An arginine on one of the target's helices sits amid the binding site, where the starting binder meets it with both leucines and a glutamate. The target is a glycosyltransferase from Enterobacteriaceae, possibly a single domain of it, and the binder is an 83-residue helical minibinder.

Target: MQQSRLYAEAAKIIKEKYPHVEFSLLGPIITNNPFAIDEREINNWEELGVIEYLGHSDNVAEVLIGYDCVVLPSFYREGVPKSLLEAAASGKIIITTDNIGCRDAVIDGVTGFLCKPKSLESLLEAFYKVLQLDYNSFIKMKVDARKLAQEKFDENIIIEEYLKTASN

Starting binder: GEEEMKKMLKKLIDQFLDYLADKIDKGELTEKDQLVARYLLPEVELKVMSKYIEETGSPDASLEELEEIADEAAEEIEKKLSQ

The two are predicted to dock like this:
Amino acid sequence: MQQSRLYAEAAKIIKEKYPHVEFSLLGPIITNNPFAIDEREINNWEELGVIEYLGHSDNVAEVLIGYDCVVLPSFYREGVPKSLLEAAASGKIIITTDNIGCRDAVIDGVTGFLCKPKSLESLLEAFYKVLQLDYNSFIKMKVDARKLAQEKFDENIIIEEYLKTASN
Amino acid sequence: GEEEMKKMLKKLIDQFLDYLADKIDKGELTEKDQLVARYLLPEVELKVMSKYIEETGSPDASLEELEEIADEAAEEIEKKLSQ
Repeated sequence: MQQSRLYAEAAKIIKEKYPHVEFSLLGPIITNNPFAIDEREINNWEELGVIEYLGHSDNVAEVLIGYDCVVLPSFYREGVPKSLLEAAASGKIIITTDNIGCRDAVIDGVTGFLCKPKSLESLLEAFYKVLQLDYNSFIKMKVDARKLAQEKFDENIIIEEYLKTASN
Repeated sequence: GEEEMKKMLKKLIDQFLDYLADKIDKGELTEKDQLVARYLLPEVELKVMSKYIEETGSPDASLEELEEIADEAAEEIEKKLSQ
């Protein structure tokens, strides 16, 4: 099962109960999936109103301004991707899989939620936990997610990028 | 230079996040604090905090100074959202 399909299936179920929740997909069309099915499935999901495809962005932090939660159900062997670092540094609630690399990005129940890979039920449970947070718990989780990013990720990359752009 | 600025920024950021967390725990967030905590925009925070460090020469901030940093950050966020 491709991670995009699980995300879309979960989004469909969640929107039936919470119709105002927006689900979006960010990245190049070939991300995380075989080429044979990604574009047509993405188009179908958009036509059904399940997902809005945002394309690829070189400035993920700008795109994420309007979003509260970042879902990354994929496994990354070679470390945390730049987009996840940017999400963490922006205080997004992170839902990801409980595997090496990804689980270090989240303290389950404090900064986000861990789910089982390839499990729709586990992903749905994580979505429901976020949706059931009261506002203060929701905001606190975002601040705690940012604090974890400061401790666990080499935030130097983000600061270095800022200082390079600000030096002009 | 740049390495020292990075160290000072990290220290000030940690103080600021502790400030926000404490305000949340006590239920004392203003509307501006809530805006900052909701978005947590790194570019805005780094801009405001770099200015603070350049003006004061120190990464250490009093509660009143952290409140001022939050107010400035909220203003910058509002500008960005209005684009």

All structures here are computed, and each effect on binding is judged from those models rather than measured. Mutations are always in the binder, and each candidate is compared with the working design, the best one so far.

## Candidate 1

E43M/E45D/L81M alters Glu43, which rests on target Tyr162; Glu45, salt-bridged to that arginine, Arg146; and Leu81, which grazes target Ile65. Predicted binding is far weaker, and no reliable pose emerges. The shorter aspartate may not reach Arg146, though any of the three could be responsible.

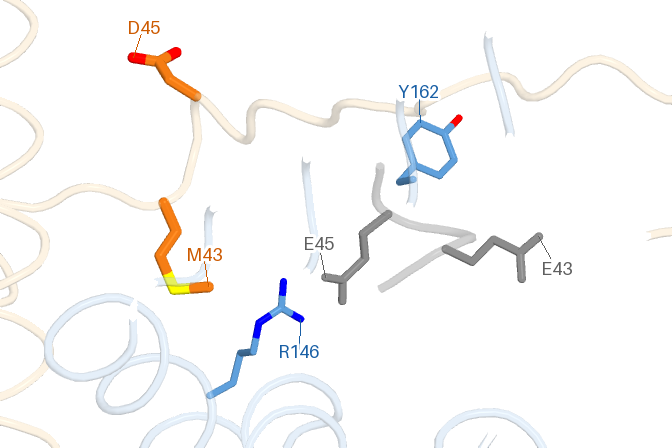
E43M and E45D, laid onto the earlier pose near target Arg146 and Tyr162, with old side chains gray, new ones orange and target residues blue. In every panel, a dashed line is a polar contact in that particular model; some don't hold up in repeat predictions, and the text doesn't count them.

## Candidate 2

I13R/D18K/L40W replaces Ile13, against target Gln150; Asp18, paired with target Lys147; and loop residue Leu40, nestled among target Gly91, Val143 and Arg146. Predicted affinity decreases sharply, leaving the binder's placement uncertain. Added positive charge near a basic patch and a bulky tryptophan are both plausible causes.

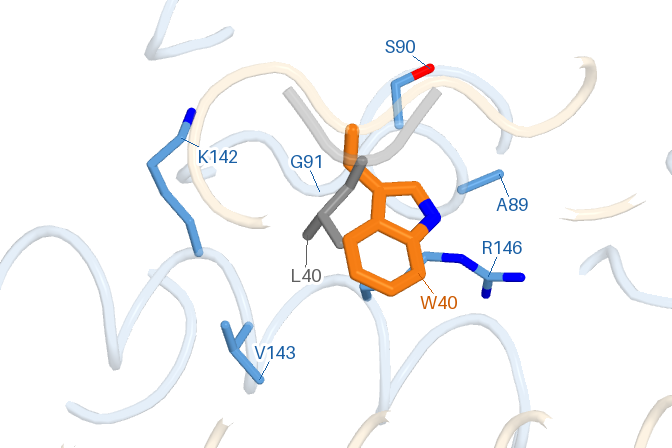
L40W among target Ala89, Ser90, Gly91, Lys142, Val143 and Arg146.

## Candidate 3

In L17I/Y39H/L41D, Leu17 on helix 1 starts against target Arg146, Lys147 and Gln150. In the loop, Tyr39 brushes target Ile65, Ser90 and Lys92, while Leu41 leans on Ile65. The set is predicted to improve binding and becomes the working design. Ile17 keeps Arg146 and Lys147, Asp41 stays on Ile65, and His39 hydrogen-bonds to the Ile65 backbone. That bond may help anchor the loop, but the three contributions are not separated.

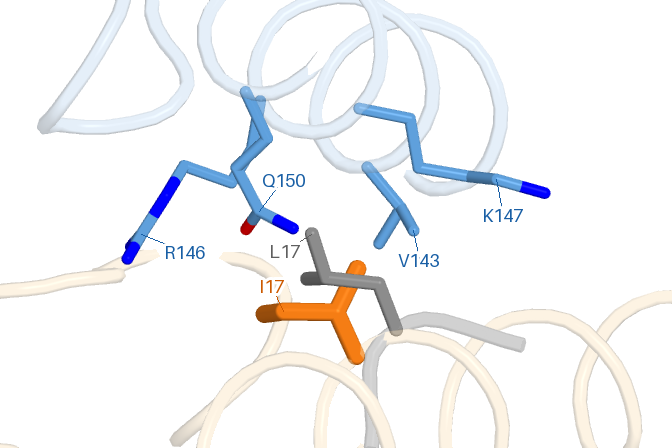
L17I beside target Val143, Arg146, Lys147 and Gln150.

## Candidate 4

K6F/I17Y/E45N changes Lys6, which touches target Leu163 and pairs with Glu160, along with Ile17 on target Arg146 and Lys147, and Glu45, the partner of Arg146. This is predicted to impair binding severely. Phe6 lies on target Ile159 and Leu163, and Tyr17 keeps Arg146 and hydrogen-bonds to Tyr162, but Asn45 only skims Tyr162. The aromatic contacts probably cannot repay the lost salt bridges.

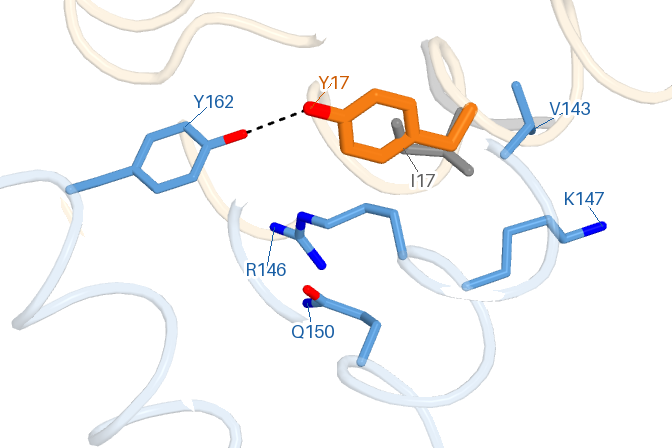
I17Y with target Val143, Arg146, Lys147, Gln150 and Tyr162.

## Candidate 5

A21L enlarges a helix 1 alanine that hardly reaches target Val143 and Lys147. Predicted affinity increases, and the mutation is kept. Leu21 now sits against Val143, probably burying nonpolar surface that alanine left open. Elsewhere, binder Lys10 and Ile13 engage target Gln150, while binder Asp25 loses its salt bridge to Lys140.

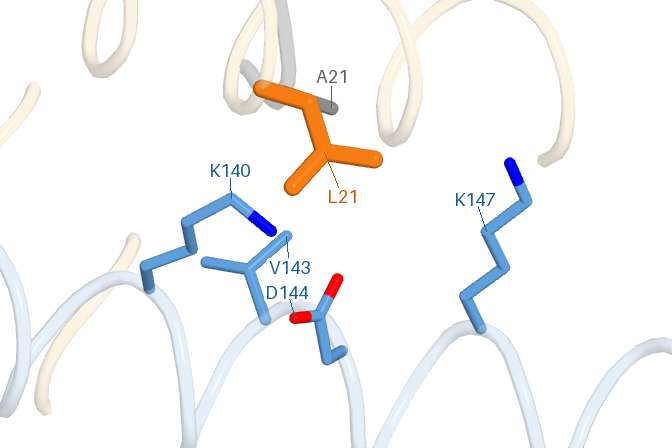
A21L facing target Lys140, Val143, Asp144 and Lys147.

## Candidate 6

L40A/D41E/I77L trims Leu40, which contacts target Gly91, Val143 and Arg146, and swaps Asp41 and helix 4's Ile77, both on target Ile65. Predicted binding is weaker. Ala40 touches target Ser90 and Arg146, Glu41 retains Ile65, Leu77 loses steady contact, and binder His39 gives up its hydrogen bond. A less well seated loop is a likely explanation.

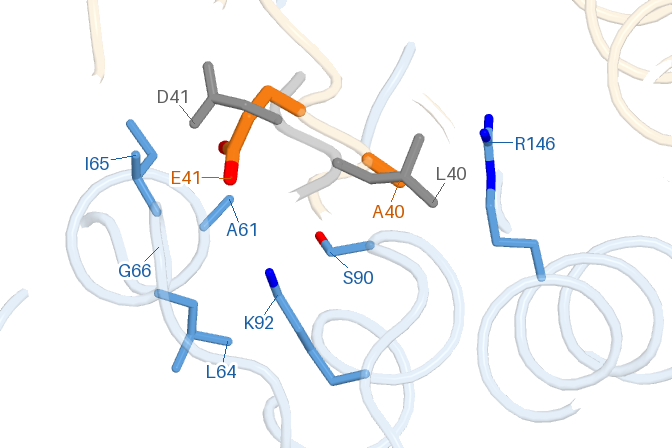
L40A and D41E near target Ala61, Leu64, Ile65, Gly66, Ser90, Lys92 and Arg146.

## Candidate 7

L66F falls on helix 4, at a leucine with no lasting target contact. Predicted binding is essentially unchanged, so the working design stands. Phe66 also stays clear of the target, presumably explaining the lack of effect.

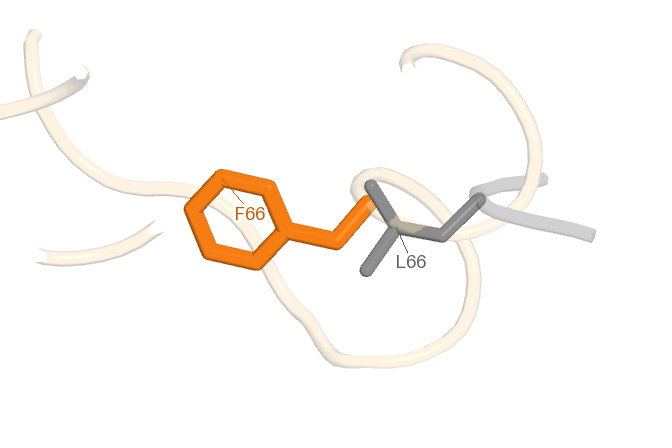
L66F, with no target residue close enough to draw.

## Candidate 8

H39K replaces the histidine bonded to the backbone of target Ile65. Predicted affinity decreases. Lys39 merely grazes target Ile65, Ser90 and Lys92, much as tyrosine did, and binder Lys80 and Leu81 come off Ile65. This single mutation suggests that histidine's compact ring places a hydrogen bond that the longer side chains do not.

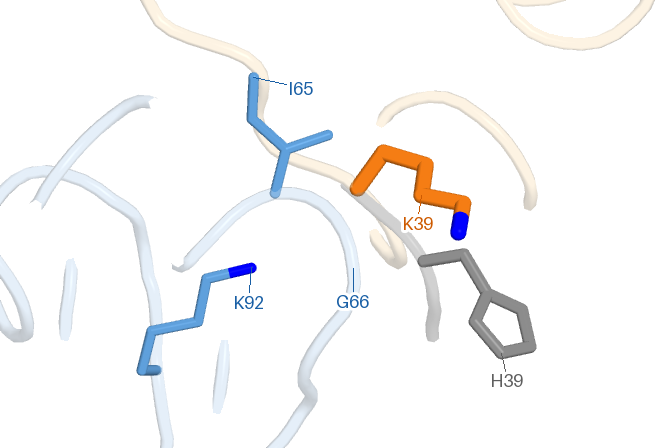
H39K near target Ile65, Gly66 and Lys92.

## Candidate 9

K10H changes a helix 1 lysine with a backbone hydrogen bond to target Gln150. Predicted affinity holds about level, and the mutation is left behind. His10 keeps that bond and adds packing and hydrogen bonds with target Gln150 and Glu155. Such polar contacts may do little more than replace water.

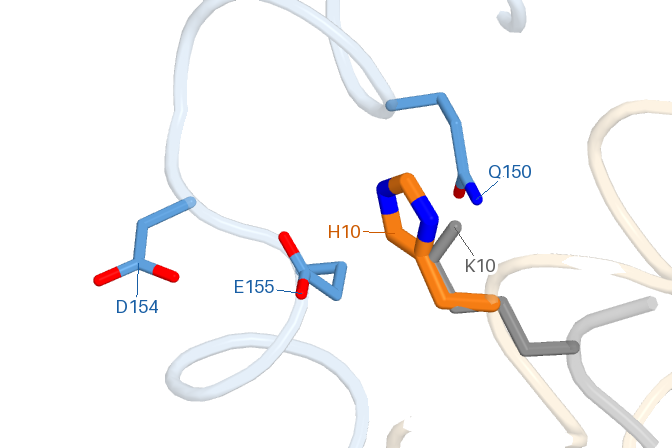
K10H with target Gln150, Asp154 and Glu155.

## Candidate 10

D14S/E43N/I77L involves Asp14, hydrogen-bonded to target Gln150; Glu43, now without a steady partner; and Ile77, on target Ile65. There is no clear change in predicted binding, and none is retained. Asn43 hydrogen-bonds to target Glu62, while Ser14 and Leu77 only brush their old partners. Gains and losses may cancel, or all may be minor.

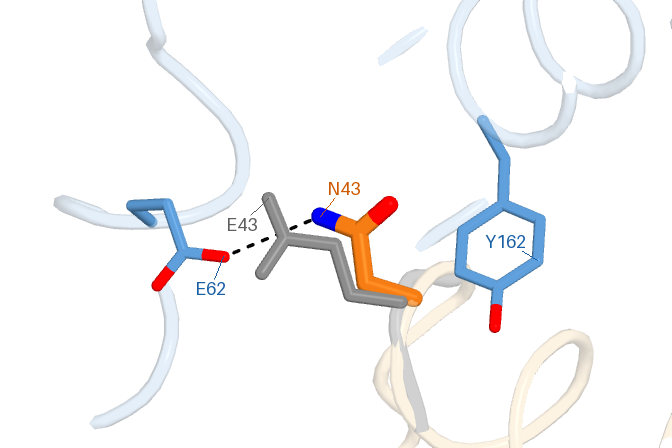
E43N near target Glu62 and Tyr162, with the old binder laid onto the new pose.

## Candidate 11

D41P/E45R/I77V changes Asp41 and Ile77, both on target Ile65, and reverses the charge of Glu45 opposite target Arg146. Predicted binding weakens greatly. Pro41 keeps Ile65 and Val77 loses it. Arg45 finds target Glu155 and the Ala89 backbone but presses against Arg146, while binder Leu40 slips off Gly91 and Val143. Charge repulsion is a likely contributor, though proline may also distort the loop.

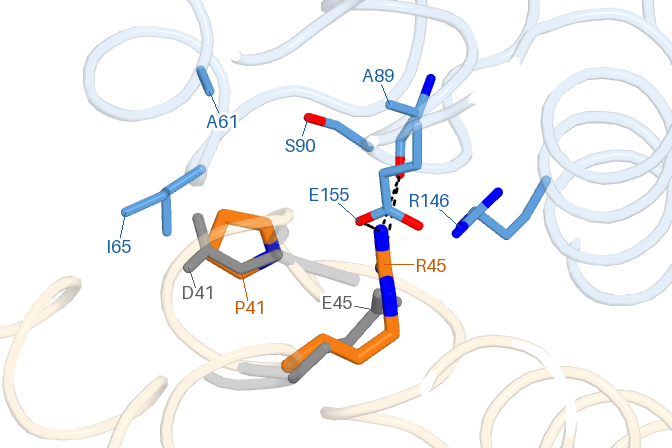
E45R and D41P with target Ala61, Ile65, Ala89, Ser90, Arg146 and Glu155.

## Candidate 12

L81F enlarges a helix 4 leucine resting on target Ile65. The mutation is predicted to impair binding. Phe81 touches both Ile65 and Gly66 of the target, so lost contacts do not explain the result; the rigid ring may simply fit less comfortably.

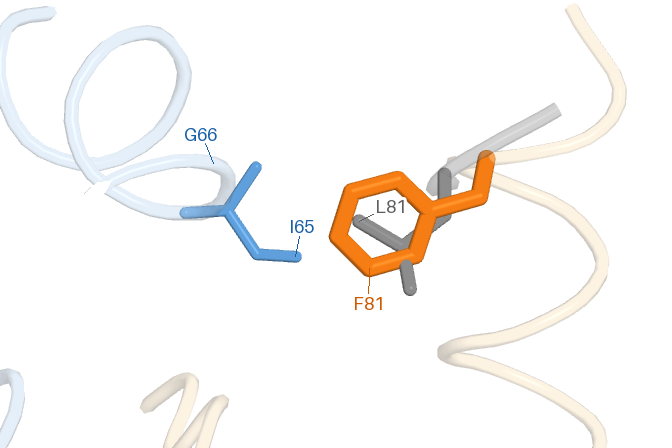
L81F at target Ile65 and Gly66, with the old binder laid onto the new pose.

## Candidate 13

L46D puts a charge on helix 3, where Leu46 originally met target Ile159 and Tyr162 but no longer has a steady contact. Predicted binding is stronger, and Asp46 joins the working design. It has no steady contact either, and binder Asp18 loses its salt bridge to target Lys147. The contacts do not account for the gain, though removing an exposed leucine might help.

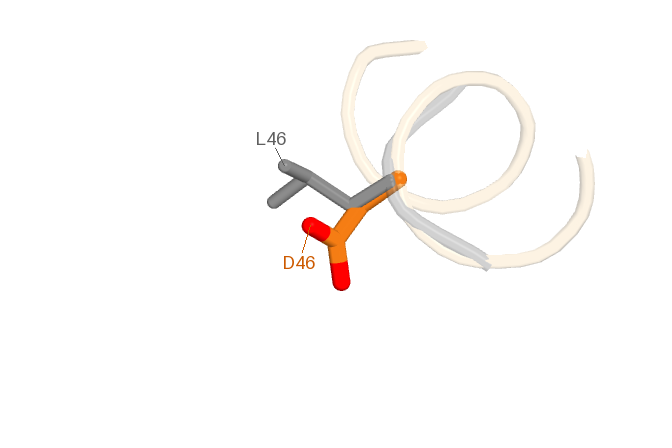
L46D, with no target residue near enough to show.

## Candidate 14

I17E replaces the isoleucine lying across target Arg146, Lys147 and Gln150. Predicted affinity decreases steeply. Glu17 does form a salt bridge with Arg146, and binder Asp14 and Asp18 pair with Lys147, but residues 10, 14 and 17 all release Gln150. This spot seems to need nonpolar packing along the stems of those long side chains more than a matching charge.

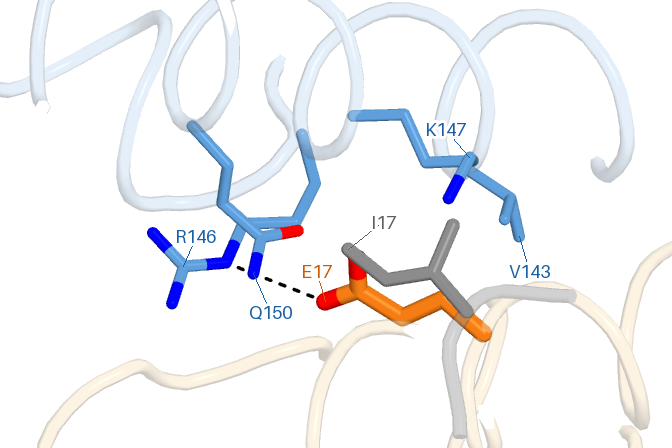
I17E against target Val143, Arg146, Lys147 and Gln150.

## Candidate 15

D18E lengthens an aspartate that now only just reaches target Lys147. Predicted binding stays much the same, so Asp18 remains. Glu18 restores the salt bridge, which is probably too exposed to solvent to add much.

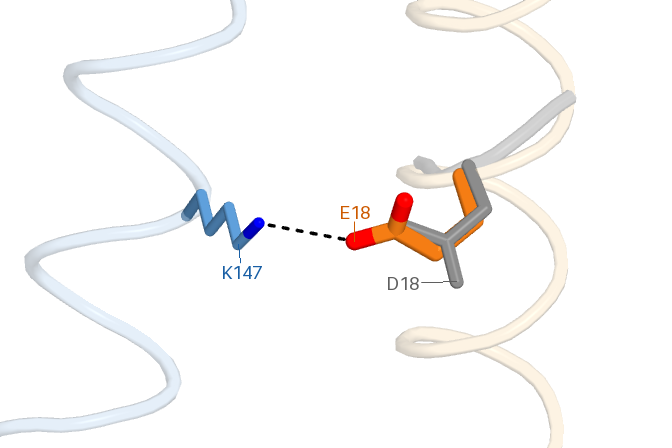
D18E opposite target Lys147.

## Candidate 16

I17K/H39A/E43L alters Ile17 on target Arg146, Lys147 and Gln150; His39, bonded to target Ile65; and Glu43, close to the like-charged target Glu62. Predicted affinity decreases drastically, with no dependable pose. Lysine beside basic residues and removal of the histidine are both suspects, since each position has proved sensitive on its own.

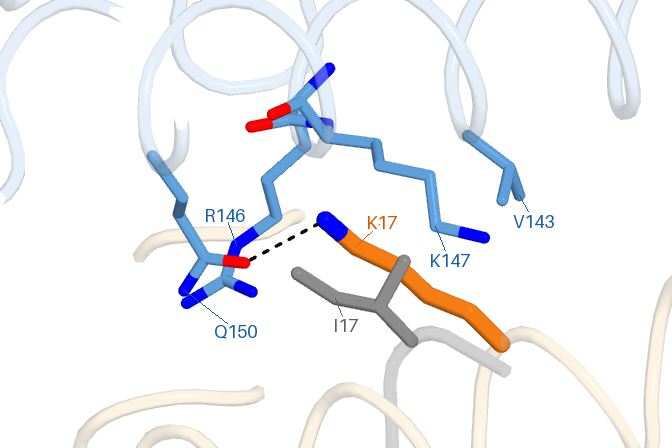
I17K near target Val143, Arg146, Lys147 and Gln150.

## What the predictions favor

The best design is candidate 13, carrying L17I/A21L/Y39H/L41D/L46D. Its interface is modelled with confidence, and its predicted binding is far stronger than that of the start.

Final binder: GEEEMKKMLKKLIDQFIDYLLDKIDKGELTEKDQLVARHLDPEVEDKVMSKYIEETGSPDASLEELEEIADEAAEEIEKKLSQ

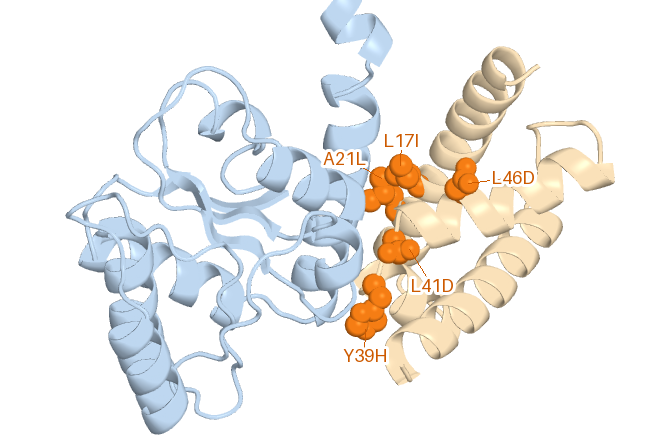
The final complex, with the target pale blue, the binder pale orange and side chains that differ from the start as orange spheres.

The predictions favor an aliphatic face on binder helix 1: isoleucine or leucine at 17 across target Arg146, Lys147 and Gln150, and leucine at 21, joining Leu20 and Ile24 on target Val143. In the loop, they favor His39 for the backbone of target Ile65 and Leu40 among Gly91, Val143 and Arg146. Binder Glu45 pairs with Arg146, and Arg38 with target Asp68. Every candidate that changes position 40 or 45 has weaker predicted binding, although always alongside other mutations. Aspartate is preferred to leucine at 46, for reasons that remain unclear.

The models argue against charge at 17, lysine at 39 and phenylalanine at 81, and less directly against positive charge facing target Arg146 and Lys147. Extra polar contacts from binder positions 10 and 18 bring no clear predicted gain.